Mutating a minibinder against a bacterial cyclophilin-like protein

The target is a bacterial cyclophilin-like domain-containing protein.

Target sequence: MKIQIKAKDAVLTATLSDSEAACDFASLLPLPLTMNDLFRREKYAHLPRAISEGGKRTHTYEVGDIAYWPPGPDVAIFYRHDGQRIPQPGIVVLGRIDSGVDVFDVPGSTSVTIALISGAQGRR

Starting binder: SEEDNEEVQDIIEAALEELGIEGLSKDQMADIFEGVAEEMLENDYDPEDFDEFVEIAKEIILEVIASN

Backbone model:
Amino acid sequence: MKIQIKAKDAVLTATLSDSEAACDFASLLPLPLTMNDLFRREKYAHLPRAISEGGKRTHTYEVGDIAYWPPGPDVAIFYRHDGQRIPQPGIVVLGRIDSGVDVFDVPGSTSVTIALISGAQGRR
Amino acid sequence: SEEDNEEVQDIIEAALEELGIEGLSKDQMADIFEGVAEEMLENDYDPEDFDEFVEIAKEIILEVIASN
């Protein structure tokens, strides 16, 4: 399943996993989000509700990963790897940015709109 | 610097472990990071001060949790 992430100066695509968590995340789209920075490693935003945690739970990440942080509940996009592990309870992997994640490597907040691409919209 | 950010995170992680605290929101983590980083900058942090700053970080963590 493909999603689009529209930032002020860029439009990115990402590929979601086929997990319950990723499907539940997709059910929230479209989402306008103001994403804040954490650790110069990730951009994150509060989700309007908790989603399913059914998926890959991990304490590691790769640049480009899109993940769910249940305690927020938050969505995060990792744009830099700092060698640190994710603390308990870990993140639930949702998907990955296909290319261009470096647009998030800026200080401060970034406004985005996340939306489904093509056949996933349910209106065709 | 990038090395300073990693040291701030190491201090916070040690403090959270000693307090037995898990599952903070990312907003809480961001507030804690800012507070610890400011203390380290104001005091010209040196790695020999690690344990002292773990104790400082515990106080900051508890204040952030109490504020939310």

Every structure and binding outcome here is a computational prediction, and none comes from an assay.

Round 1: what do N5Y and L24V do to the starting binder? Prediction: the design ranks better. In helix 1, N5 grazes target F39 and R40, while Y5 makes no steady contact. Loop position 24 keeps its backbone hydrogen bond to target W69. Contacts with target D82, Q84 and Q88 are lost elsewhere, so the interface does not explain the gain. Both mutations carry forward, making this the parent for the next round.

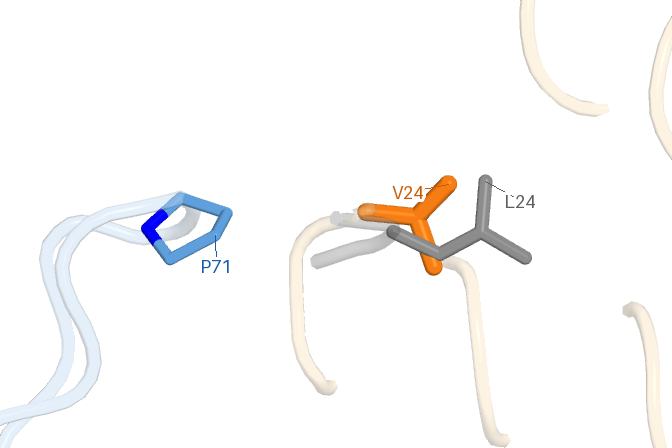
L24V near target P71, with the old side chain gray, the new one orange and the target blue. Only one of the repeated predictions is pictured each time, with dashes for its possible hydrogen bonds; the description keeps to bonds found in a majority of the models.

Round 2: how does G23N fare? Prediction: affinity is far lower than the parent's. The binder's loop glycine brushes target P71, Q88 and P89, whereas asparagine has no steady contact. The loop may need a backbone shape that glycine adopts most easily. The parent stays.

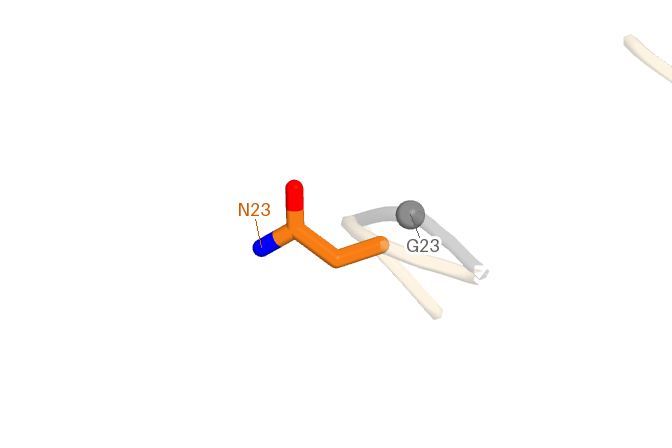
G23N, with the old binder laid onto the new pose and no target residue near enough to draw.

Round 3: what about E2Y, V24L and K26W together? Prediction: they greatly diminish binding, and the binder cannot be placed reliably. In the parent, E2 is peripheral, while K26 in helix 2 nestles among target L38, E42, Y44, W69 and D74. Tryptophan may be too bulky there, but its effect is not isolated. All three are dropped.

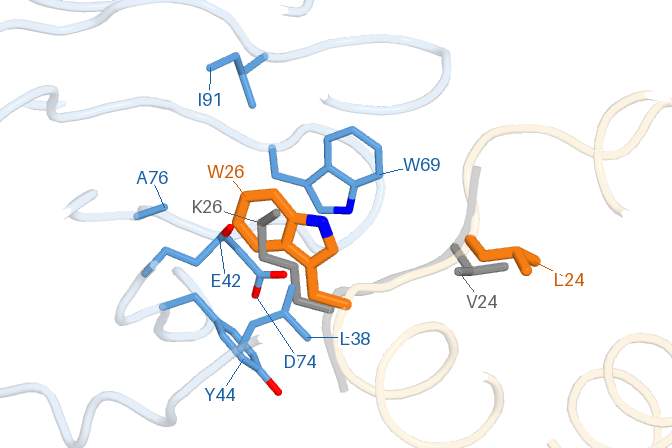
K26W and V24L with target residues including L38, Y44, W69 and D74.

Round 4: what follows from S25D, M29S and F33Y? Prediction: the design ranks far worse, with an uncertain pose. In the parent, M29 and F33 of helix 2 rest against target F39, and loop residue S25 skims target D74. More polar side chains could weaken the first contact, and a negative charge could repel the second. None is kept.

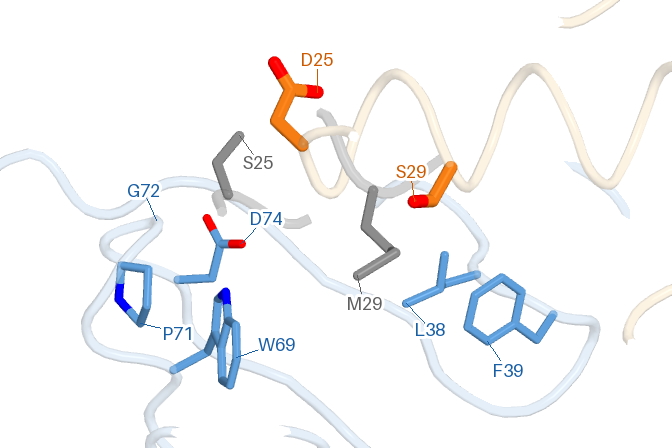
M29S and S25D with target residues including L38, F39, G72 and D74.

Round 5: how do E13D, G23I and K26R compare with the parent? Prediction: affinity decreases sharply. R26 forms salt bridges with target E42 and D74, but the pose shifts and V24 loses its bond to target W69. The shorter D13 in helix 1 no longer reaches target P87, and I23 finds no steady partner. Blame cannot be assigned, and the parent stands.

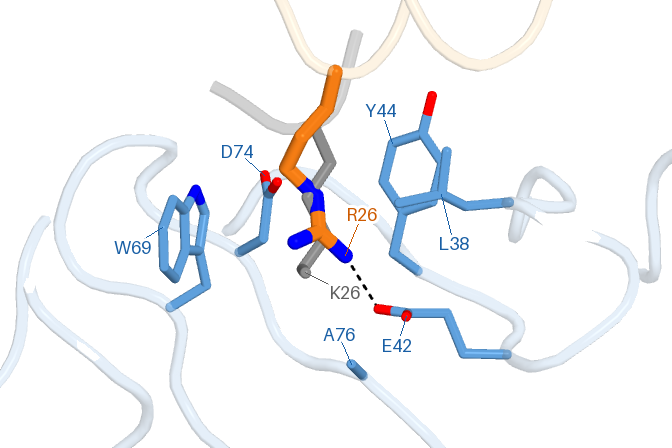
K26R among target L38, E42, Y44, W69 and D74.

Round 6: what does E22T do alone? Prediction: it ranks far worse and is discarded. Loop residue E22 only grazes target Q88 and P89. Threonine sits more snugly against Q88, and binder G23 gains a backbone hydrogen bond to it, so the contacts leave this drop unexplained.

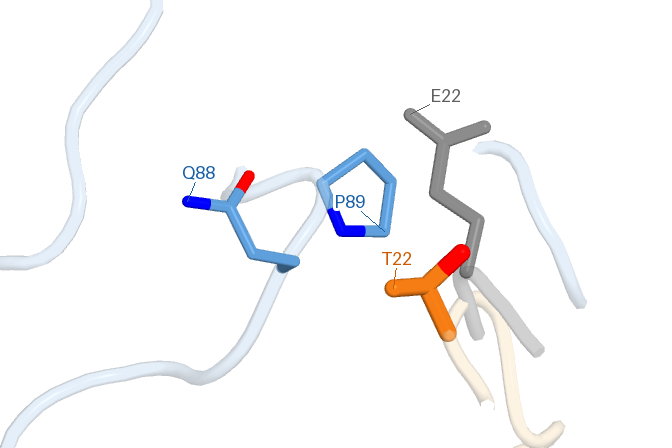
E22T beside target Q88 and P89.

Round 7: what happens with S25M and A30V? Prediction: affinity is lower. Both larger side chains touch the target only lightly, M25 around W69 and P71, and V30 around L38. Binder K26 loses its backbone bond to target D74, so the added bulk may unsettle the start of helix 2. Neither is retained.

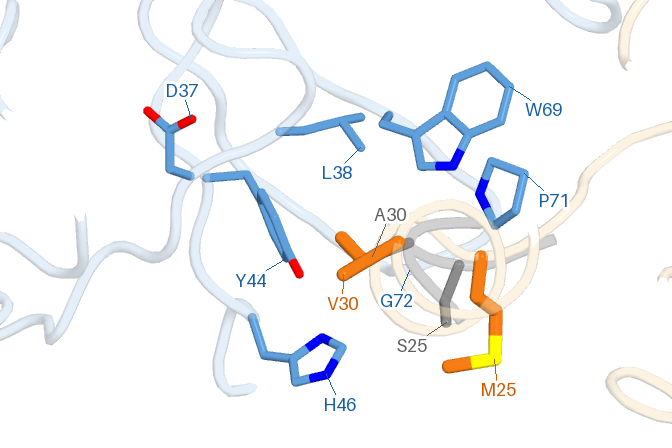
S25M and A30V with target residues including L38, Y44, W69 and P71.

Round 8: how about G23S with K26R? Prediction: the pair strongly diminishes binding, and no dependable pose emerges. Arginine keeps the charge that pairs K26 with target E42, but is bulkier. Serine replaces the loop glycine, a substitution site already costly in round 2. Either could contribute, and the parent is unchanged.

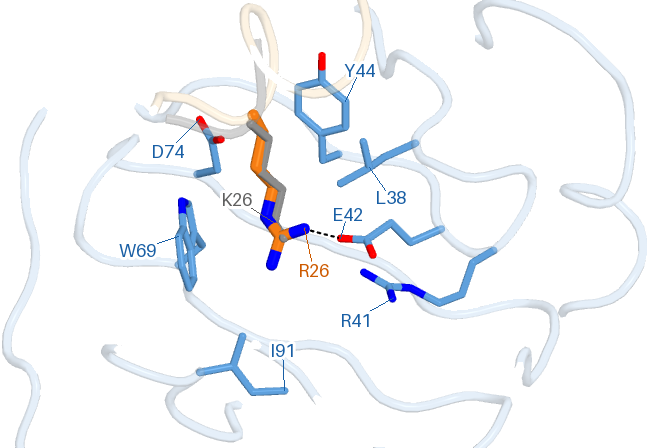
K26R with target residues including R41, E42, W69 and D74.

Round 9: what does K26L do? Prediction: it boosts binding. Leucine gives up the salt bridge to target E42 but keeps the contacts with L38, Y44, W69 and D74, including the backbone bond to D74. It also removes a positive charge near target R41. A compact nonpolar side chain probably suits this largely hydrophobic pocket. This becomes the parent.

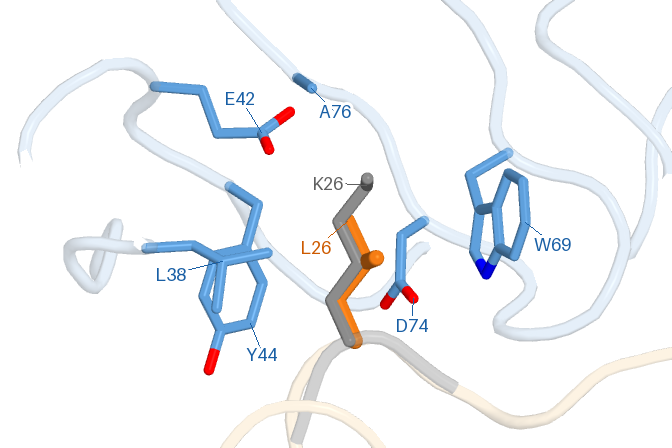
K26L among target L38, E42, Y44, W69 and D74.

Round 10: what comes of E22T with D27Q? Prediction: affinity is much lower. Like D27, Q27 in helix 2 lies against target Y44 and hydrogen bonds to it, and position 22 still just brushes Q88 and P89. The contacts offer no explanation, though E22T alone was costly in an earlier parent. Both are set aside.

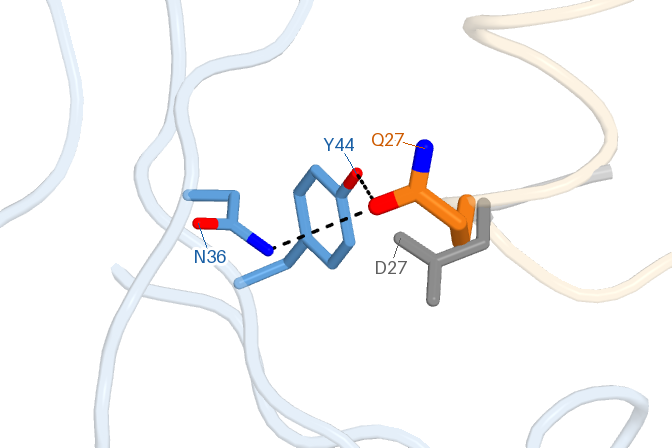
D27Q beside target N36 and Y44.

Round 11: how do V8I, Q9M and E22T fare together? Prediction: affinity increases. In helix 1, M9 settles against target F39 and P87, which Q9 only skimmed. Binder Y5 and E13 gain hydrogen bonds to the backbone of target R85 and Q88, respectively. I8 has no steady contact, and T22 remains marginal. Methionine's nonpolar fit is a plausible cause, though it is not tested alone. All three enter the parent.

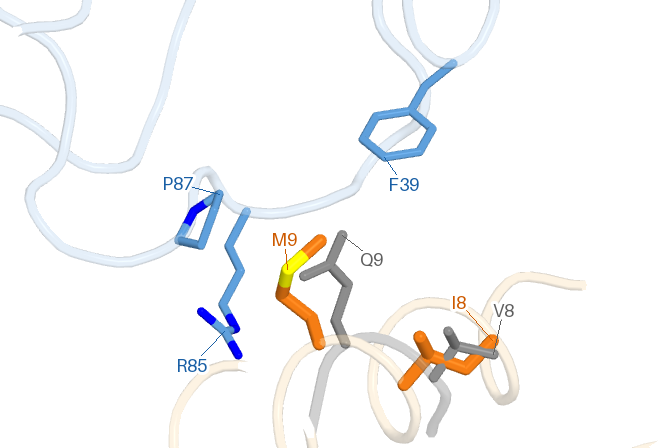
Q9M and V8I with target F39, R85 and P87.

Round 12: what is the effect of E13Y and S25G? Prediction: the design ranks worse. Y13 lies against target P87 and Q88 and keeps the bond to Q88's backbone, but forfeits glutamate's salt bridge to R85. G25 loosens the contact with target G72, and binder M9 slips off F39 and P87. Any of these losses could matter, and the parent stays.

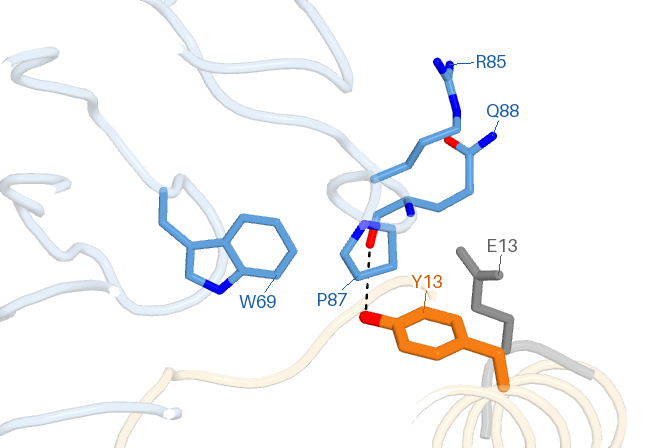
E13Y with target W69, R85, P87 and Q88.

Round 13: what about D27Y? Prediction: binding is greatly diminished. The ring touches target Y44 and H46, but aspartate's hydrogen bond to Y44 disappears, as does binder M9's contact with F39. Extra surface seems a poor substitute for a short polar side chain here. D27 remains.

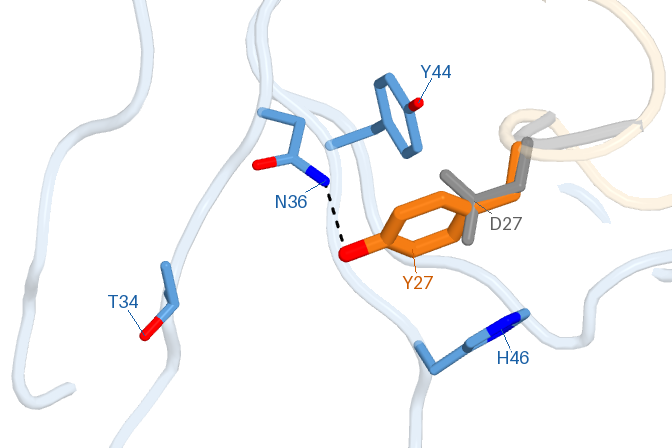
D27Y with target T34, N36, Y44 and H46.

Round 14: how does L26Q compare? Prediction: affinity falls steeply. Glutamine occupies the same pocket and adds a hydrogen bond to target D74, but binder Y5, M9 and E13 each lose a contact. Burying a polar amide may cost more than the new bond repays. The mutation is dropped.

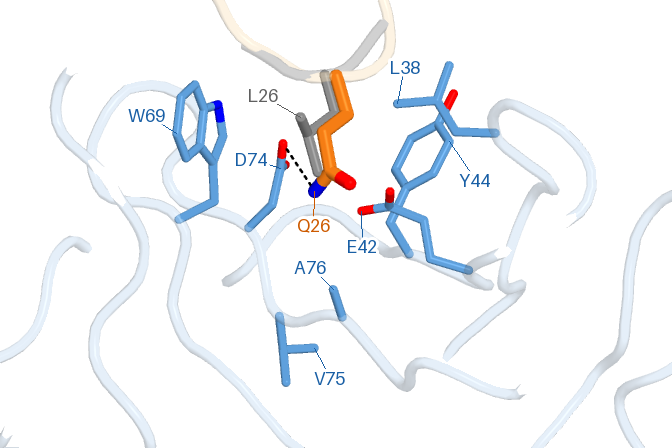
L26Q among target residues including L38, Y44, W69 and D74.

Round 15: and L26Y? Prediction: it ranks far worse than the parent. Tyrosine reaches further, touching target A76 and hydrogen bonding to E42, while binder Y5 and E13 lose their bonds to the target backbone. The larger ring may fit only at helix 1's expense. Leucine stays.

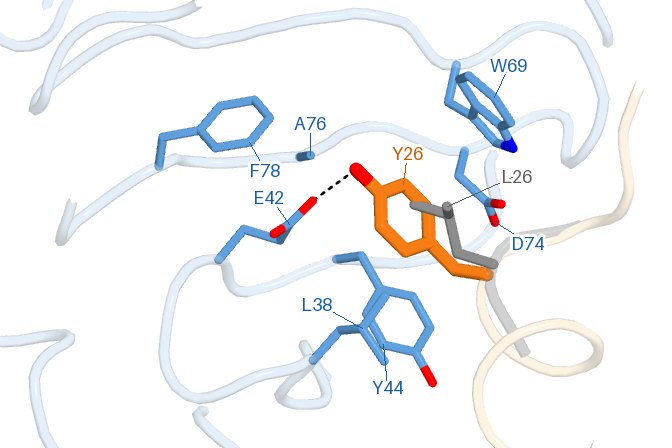
L26Y among target residues including E42, Y44, W69 and A76.

Round 16: what does V24W do? Prediction: affinity decreases greatly. Tryptophan keeps the backbone bond to target W69 and adds side-chain contact with W69 and P87. The contacts do not account for the loss, though a large ring might strain the binder's loop. It is not kept.

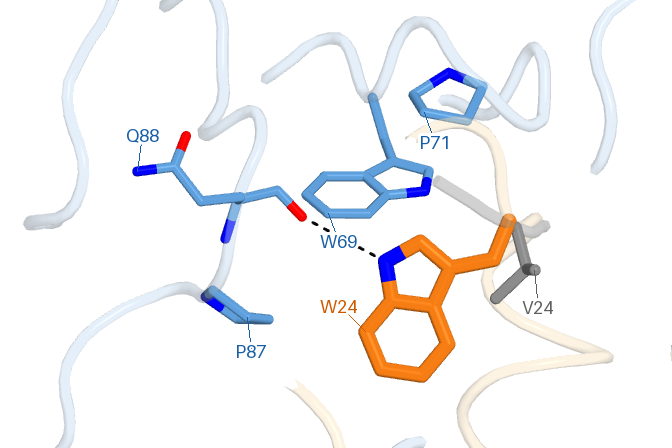
V24W with target W69, P71, P87 and Q88.

The best design is the one from round 11, carrying N5Y, V8I, Q9M, E22T, L24V and K26L. It ranks far better than the start, and its interface is predicted with confidence.

Final binder: SEEDYEEIMDIIEAALEELGITGVSLDQMADIFEGVAEEMLENDYDPEDFDEFVEIAKEIILEVIASN

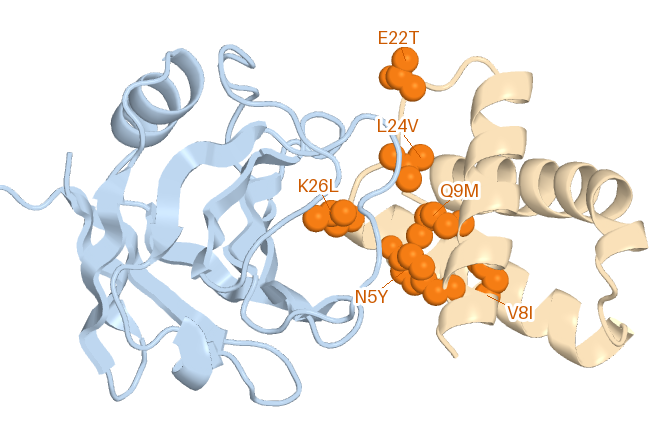
The final complex, with the target pale blue, the binder pale orange and side chains that differ from the start as orange spheres.

So what does this target want? The predictions favor leucine at binder position 26, in the pocket formed by target L38, Y44, W69 and D74, over lysine, glutamine or tyrosine. Next to it, they favor a short hydrogen-bonding D27 against target Y44, and a loop that keeps G23, a modest V24 whose backbone bonds to target W69, and S25 against target G72.

The favored design also covers target F39 with the aromatic or nonpolar Y5, M9 and F33, with M9 reaching target P87 too. Its acidic E6, D10 and E13 pair with target R85, while Y5 and E13 hydrogen bond to the target backbone. These features are not tested singly, and T22 fares well only alongside I8 and M9.

The predictions argue against replacing G23, putting large rings at 24, 26 or 27, or giving up leucine's nonpolar fit for an extra hydrogen bond. On this surface, more contacts often come with lower predicted affinity.